# Replacements in a minibinder against a Haloarcula DUF1508 protein

The binder covered exposed strands, a neighbouring helix and the adjoining loops of a DUF1508 domain-containing protein from Haloarcula. This surface offered backbone groups for hydrogen bonding and a hydrophobic patch bordered by charged side chains.

Target sequence: MDARDEPTARLGRRLETALEGALADSVSWTVTTDGPVIARLPDREFAFERADSPNGHRWTVVLRADGSVVSKFGQFETIDDVVETVESLVHSDVRYTVCCDG

Starting binder, 93 residues: PSLRERIRKESKIAVKEILEEEKEAIKKAKDRKKLMDKLMRKLHKKQSKIFKKYLGEKPEPPKSYIQPNKGMSFEKTLLLNADSAINEQLDNQ

In silico complex, binder last:
């Protein structure tokens, strides 16, 4: 039996389609679903956390870059919203602010 | 509604207020990254009042945030960054 459930497999398939469409062929990426769902790009990583709710699953998108968590987004009620958010984020720059009021 | 939901609702209102206050600057923006820095300062100010109201504490300014790009409007970018601030403040993880 496949160790992943239907929502996890669906998210994985949707992420692969989104990344293939959003990224140039020269950009290496992977999506893994054998444990937590993780999408890896050369300069960032998206981890997808699931929480149960009375009406289904809620998802949090965790963006990591430069060895640390940059942002967490969510909770999203649908896989469509999760994928749309990732599509928006793959081309986004992360701005690192410098503490200036000492 | 939960504490998180109350804070989220007021944060969305704050985002809409910022967008209205800066609607002309957004329409004319030549340096989108610089404008986003301004919008984030306004967002932080408004969200700090919300966090103080509900949690009794004022967060530090964010060390990083997401910039807009050709596929992501200022509104969506502000909503995502506001959501990230809520998660950071409430999850403490």
């Amino acid at each position: 039996m496949d160790a992943r459930d239907e929502p996890t497999a669906r998210l994985g398939r949707r992420l692969e389609t989104a990344l293939e469409g959003a990224l140039a062929d020269s950009v290496s990426w992977t999506v893994t679903t054998d444990g937590p769902v993780i999408a890896r790009l050369p300069d960032r990583e998206f981890a997808f956390e699931r929480a149960d709710s009375p009406n289904g699953h809620r998802w949090t998108v965790v963006l990591r870059a430069d060895g640390s968590v940059v942002s967490k987004f969510g909770q999203f009620e649908t896989i469509d919203d999760v994928v749309e958010t990732v599509e928006s984020l793959v081309h986004s720059d992360v701005r690192y602010t410098v503490c200036c009021d000492g | 509604p939960s504490l998180r939901e109350r804070i989220r609702k007021e944060s969305k209102i704050a985002v809409k207020e910022i967008l209205e206050e800066e609607k002309e600057a957004i329409k004319k923006a030549k340096d989108r990254k610089k404008l986003m820095d301004k919008l984030m300062r306004k967002l932080h100010k408004k969200q700090s009042k919300i966090f103080k109201k509900y949690l009794g504490e004022k967060p530090e300014p964010p060390k990083s945030y997401i910039q807009p790009n050709k596929g992501m409007s200022f509104e969506k970018t502000l909503l995502l960054n506001a959501d990230s601030a809520i998660n950071e403040q409430l999850d403490n993880q």

Binder residues 62–67, a short strand and its flanking loops, ran along target residues 93–97, while the binder's third helix lay against target S71, K72 and F73. All structures and outcomes were computed rather than measured, with a model's score for the interface deciding each comparison. The starting design served as the first running best.

## L55A and N87D

The L55A, N87D mutant was predicted to bind more weakly. Binder N87 had hydrogen-bonded to the backbone of target K72, whereas L55, in the binder's second helix, had no lasting contact. Aspartate lacks asparagine's donor group, a possible cause, but the mutant could not be placed reliably.

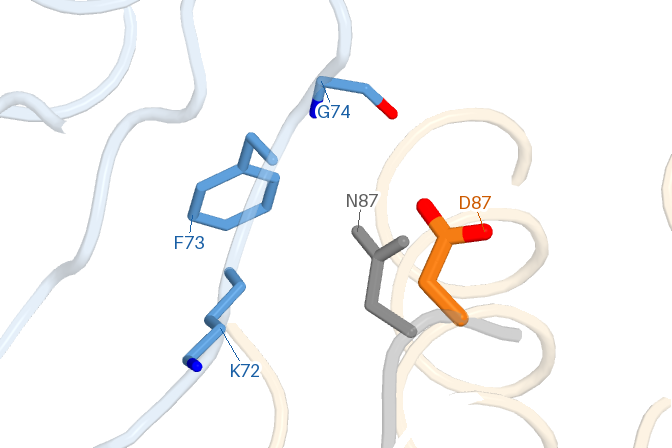
N87D beside target K72, F73 and G74, with the old side chain gray, the new one orange and target residues blue. Each close-up shows one of several predicted models, with close polar atoms joined by dashes; the text goes by what most predictions agree on, which may be fewer bonds.

## I66Y, Q67E and S84M

Together, I66Y, Q67E and S84M were far inferior by the score. Binder I66 had rested against target F73 and L89, Q67 against target D93 and R95, and S84 against target S71 and F73. No dependable pose emerged; crowding by the larger side chains, or repulsion between glutamate and target D93, may have contributed.

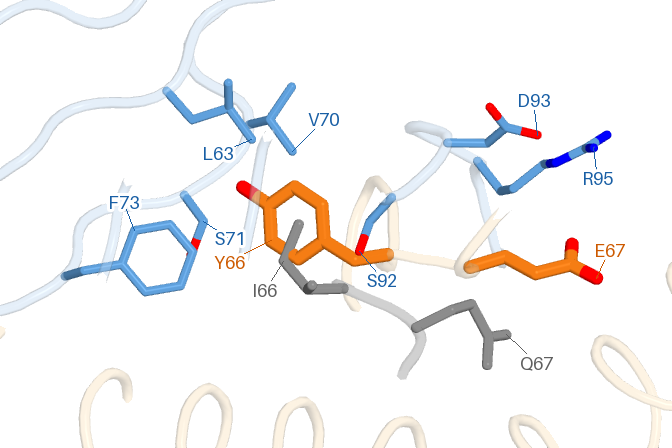
I66Y and Q67E near target F73, D93 and R95.

## K63V and S84Q

K63V with S84Q was predicted to weaken binding greatly, and the complex became uncertain. Binder K63 had bonded to target T97 through backbone atoms, which valine retains. The small S84 had hydrogen-bonded to target S71 and K72, in a space perhaps too tight for glutamine.

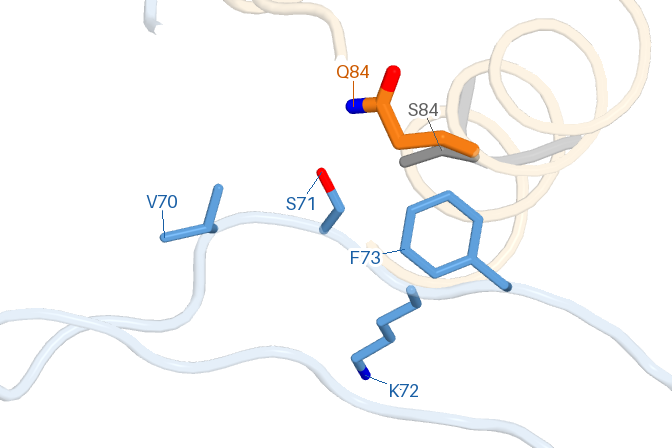
S84Q beside target S71, K72 and F73.

## K33G, I66R and L80S

Predicted binding was much weaker with K33G, I66R and L80S. Binder K33 had formed a salt bridge with target D93, and both I66 and L80 had covered target F73. Losing that charge and nonpolar cover was a plausible cause, though no trustworthy pose was available to show it.

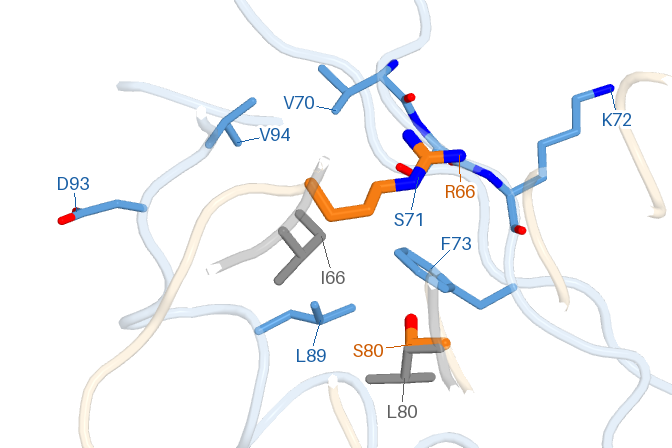
I66R and L80S, laid onto the earlier design's pose, near target F73 and L89.

## K63L and S64Q

The K63L, S64Q mutant was inferior by the score, with an unsettled placement. Binder S64 had sat against target Y96, next to the backbone bonds from K63 to target T97. A longer side chain may have disturbed this pairing.

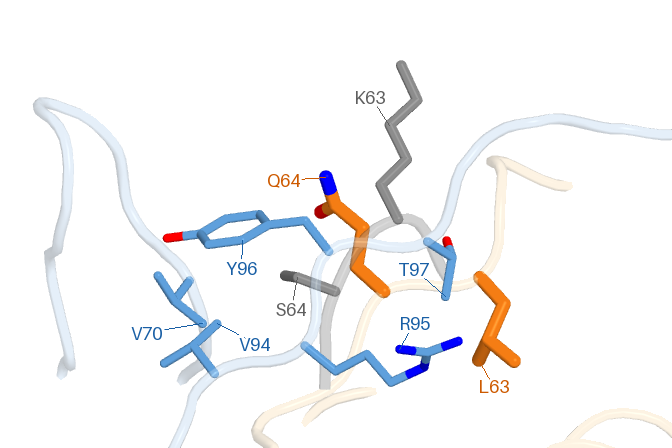
K63L and S64Q, laid onto the earlier design's pose, near target Y96 and T97.

## S64G and Q67F

S64G and Q67F were predicted to weaken binding. They altered both ends of the binder's strand, which had met target Y96 at one end and target D93 and R95 at the other. Without a reliable complex, the cause remained open.

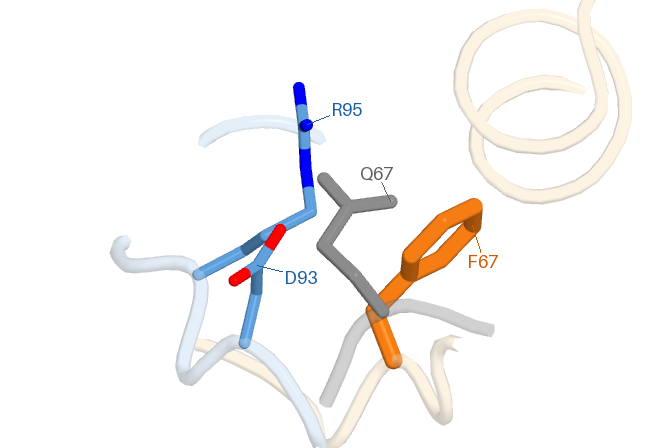
Q67F beside target D93 and R95.

## S64M and N69S

With S64M and N69S, the binder was expected to bind more weakly, and its position was poorly defined. Binder loop residue N69 had touched target H91 and hydrogen-bonded to target S92. Serine may have been too short there, or methionine too large beside target Y96.

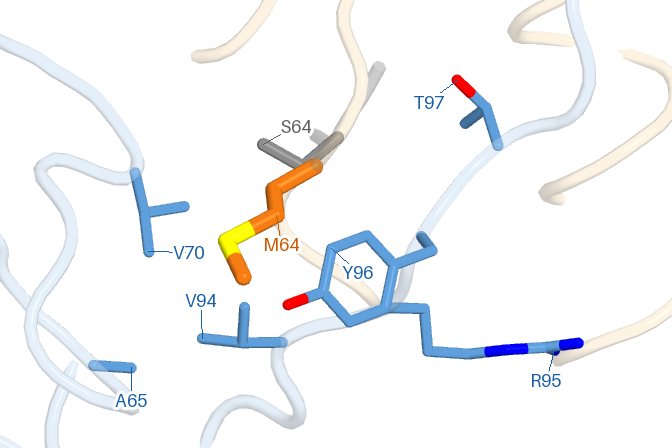
S64M near target V70, R95 and Y96.

## K33R, K63R and D83V

K33R, K63R and D83V left predicted binding essentially unchanged. The arginines preserved the salt bridge to target D93 and the backbone bonds to target T97. Binder positions 83 and 84 lost hydrogen bonds to target G74 and S71, perhaps offset by gains that included a salt bridge from binder D91 to target K72. The starting design remained the running best.

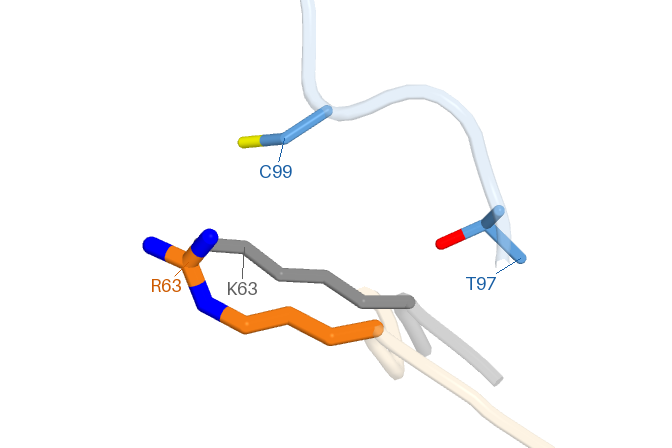
K63R beside target T97 and C99.

## I7L and Q67M

The I7L, Q67M mutant was predicted to bind more tightly and became the running best. Binder M67 kept glutamine's backbone bond to target D93 and its packing against target D93 and R95. L7 made no steady contact, but its neighbours in the binder's first helix did: R4 now reached target Q75, and R8 the backbone of target G74 and Q75. Either replacement could have been responsible.

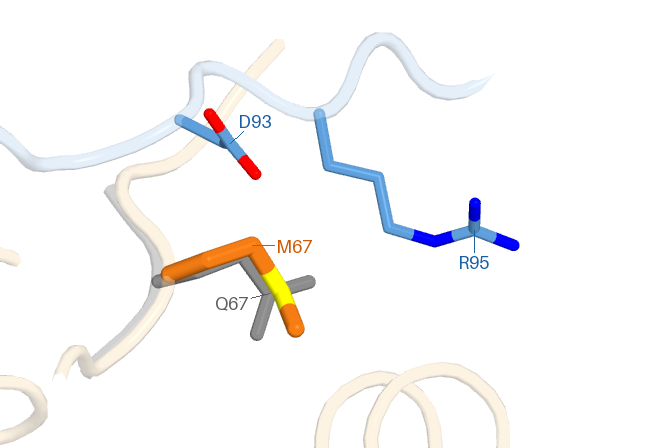
Q67M beside target D93 and R95.

## S64W, Y65W and M67R

S64W, Y65W and M67R proved far inferior by the score, and gave no credible pose. Binder Y65 had paired with target R95 at the strand's centre. Adjacent tryptophans may have crowded that pairing, and the new arginine may have repelled target R95.

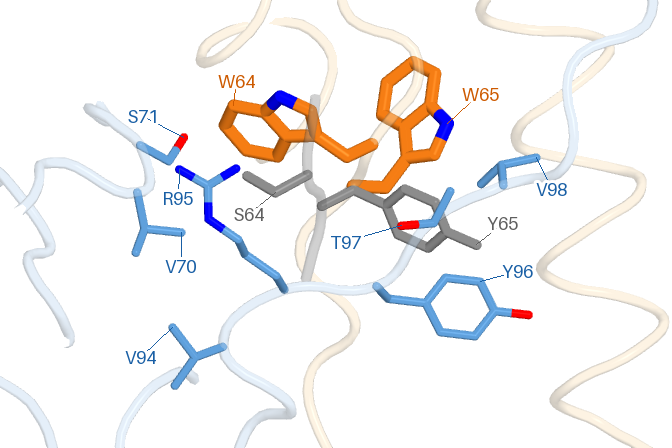
S64W and Y65W near target R95, Y96 and T97.

## K33R and S64G

K33R with S64G was predicted to weaken binding. In the running best, binder K33 lay against the like-charged target R95; arginine stayed close but lost the packing. Glycine gave up serine's fit against target Y96. These losses may have outweighed new packing between binder S84 and target S71.

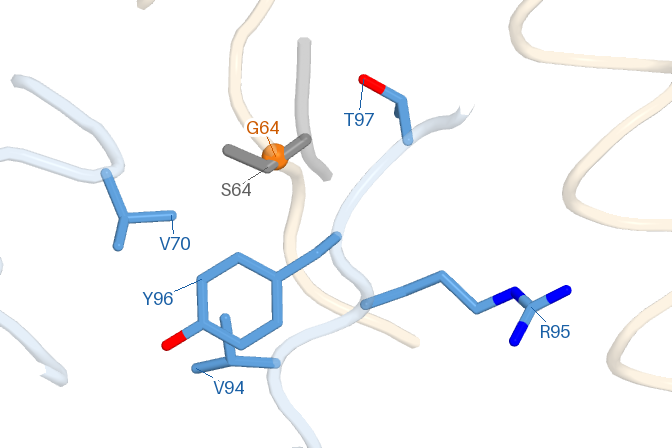
S64G near target V70, R95 and Y96.

## K33R, S64G and G71K

The K33R, S64G, G71K mutant was superior by the score, and all three replacements were carried forward. Only G71K distinguished it from the preceding mutant, so the loop lysine made the difference in this background. Yet binder K71 only grazed target S88, suggesting an indirect effect. Binder R33 kept its packing against target R95 and E88 gained contact with target K72, although hydrogen bonds to target G74 and S88 disappeared.

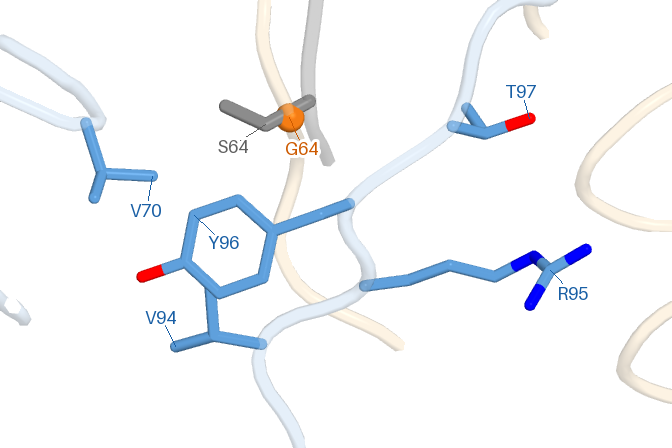
S64G with target V70, V94, R95, Y96 and T97.

## G64S and M67Q

Restoring two starting residues, through G64S and M67Q, was predicted to weaken binding sharply. Binder S64 regained target Y96 and hydrogen-bonded to the backbone of target V70, while Q67 lacked the backbone bond that M67 had by then formed with target S92. With polar contacts also returning elsewhere, the size of the loss went unexplained.

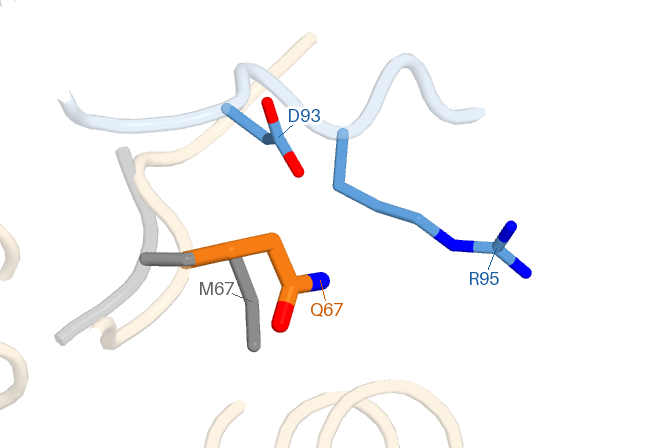
M67Q beside target D93 and R95.

## P61K, I66K and N81E

P61K, I66K and N81E gave much weaker predicted binding and no reliable placement. Binder P61 and N81 had only brushed the target, whereas I66 had nestled against target F73 and L89. A charge on that hydrophobic patch seemed the likeliest cause, though it was not tested alone.

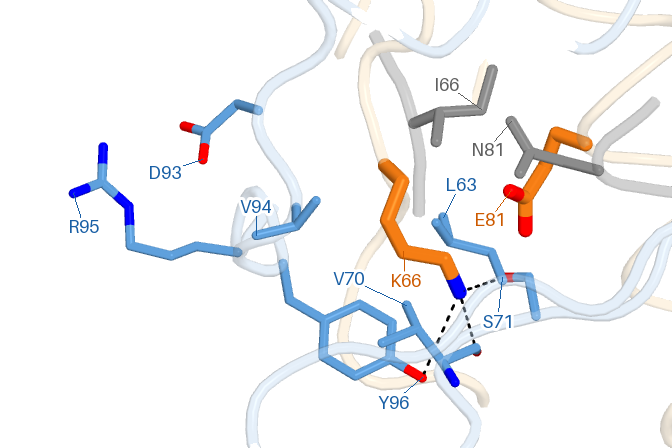
I66K and N81E near target V70, S71 and V94.

## R33K, G64S and M67Y

By the score, the R33K, G64S, M67Y mutant was far inferior. Binder K33 kept arginine's contacts, and S64 again met target V70 and Y96. Y67 lacked methionine's backbone bond to target S92, and binder N69 exchanged its bonds to target S88 and S92 for one to target H91, suggesting a less favorable loop position.

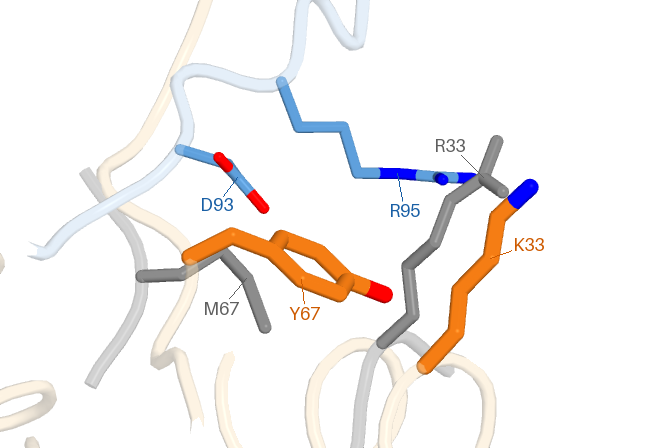
M67Y and R33K beside target D93 and R95.

## R32K and Y65F

R32K and Y65F were predicted to strengthen binding, and both entered the running best. Binder F65 lost tyrosine's side-chain hydrogen bond to target R95 but kept the backbone pairing and the packing against target R95 and T97, so the hydroxyl appeared dispensable. Binder position 32 had no persistent contact before or after, and the contacts did not explain the gain.

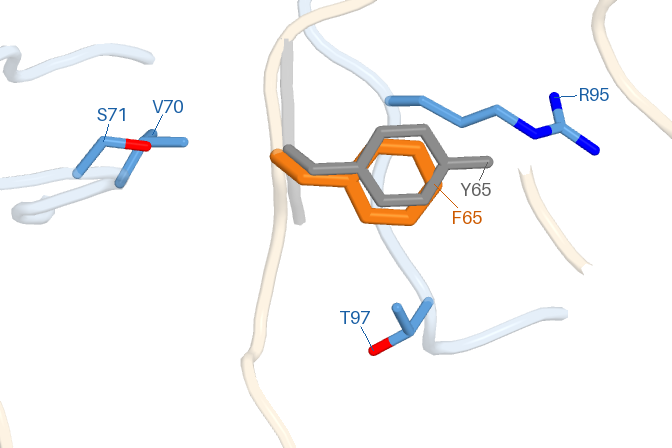
Y65F near target R95 and T97.

## L80V, E88L and D91S

The L80V, E88L, D91S mutant was predicted to bind far more weakly. Binder L80 had spanned target F73, F76 and T85; the shorter valine reached only F73. Binder L88 still touched target K72, but S91 reduced a salt bridge with that lysine to a hydrogen bond. Both thinner packing and lost negative charge may have mattered.

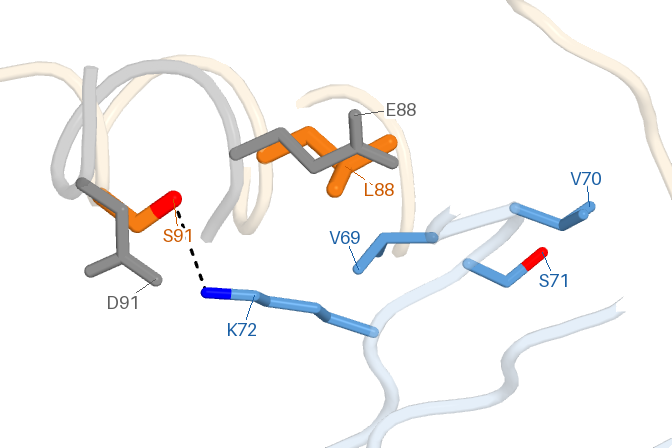
E88L and D91S near target S71 and K72.

## F65W and D83R

F65W with D83R was markedly inferior by the score. Binder W65 kept phenylalanine's contacts, while R83 traded packing against target G74 for a bond to the backbone of target Q75. Binder L80 lost target F76 and T85, R4 lost target Q75, and R8 approached the like-charged target R58, suggesting that the binder's helices had shifted unfavorably.

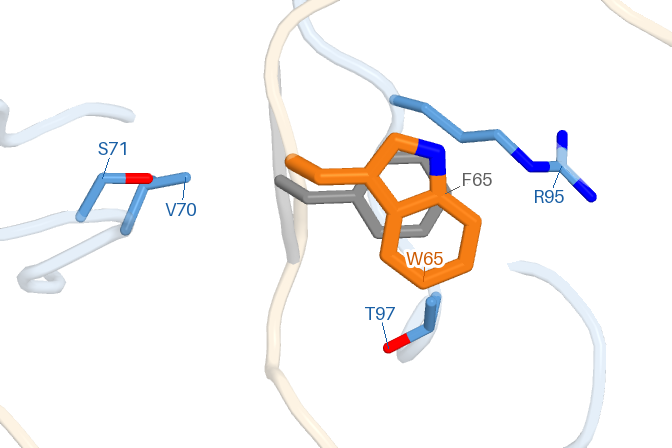
F65W near target R95 and T97.

## The final design

The overall best was the R32K, Y65F mutant, which carried I7L, R32K, K33R, S64G, Y65F, Q67M and G71K. It was far superior to the start by the score, with a confidently modelled interface.

Final sequence: PSLRERLRKESKIAVKEILEEEKEAIKKAKDKRKLMDKLMRKLHKKQSKIFKKYLGEKPEPPKGFIMPNKKMSFEKTLLLNADSAINEQLDNQ

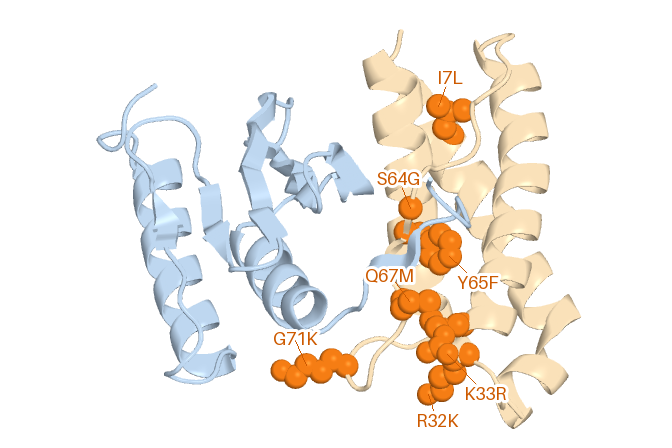
The final complex, with the target pale blue, the binder pale orange and side chains that differ from the start as orange spheres.

## What the predictions favored

The predictions favored backbone pairing from binder positions 63, 65 and 67 to target T97, R95 and D93. The best combination had glycine at 64, phenylalanine at 65 and methionine at 67, although glycine was part of an improvement only alongside lysine at 71. Aliphatic binder residues I66 and L80 covered the patch around target F73, and the compact, polar S84 and N87 bonded to the backbone of target K72. Acidic binder residues D37 and D91 met target R95 and K72.

Because replacements came in groups, the features to avoid were inferred. Weaker predicted binding accompanied charged residues or tyrosine at binder position 66, larger side chains at 64 or 84, tryptophan at 65, aromatic or charged residues at 67, shorter side chains at 80, aspartate at 87, and removal of the acids facing target K72.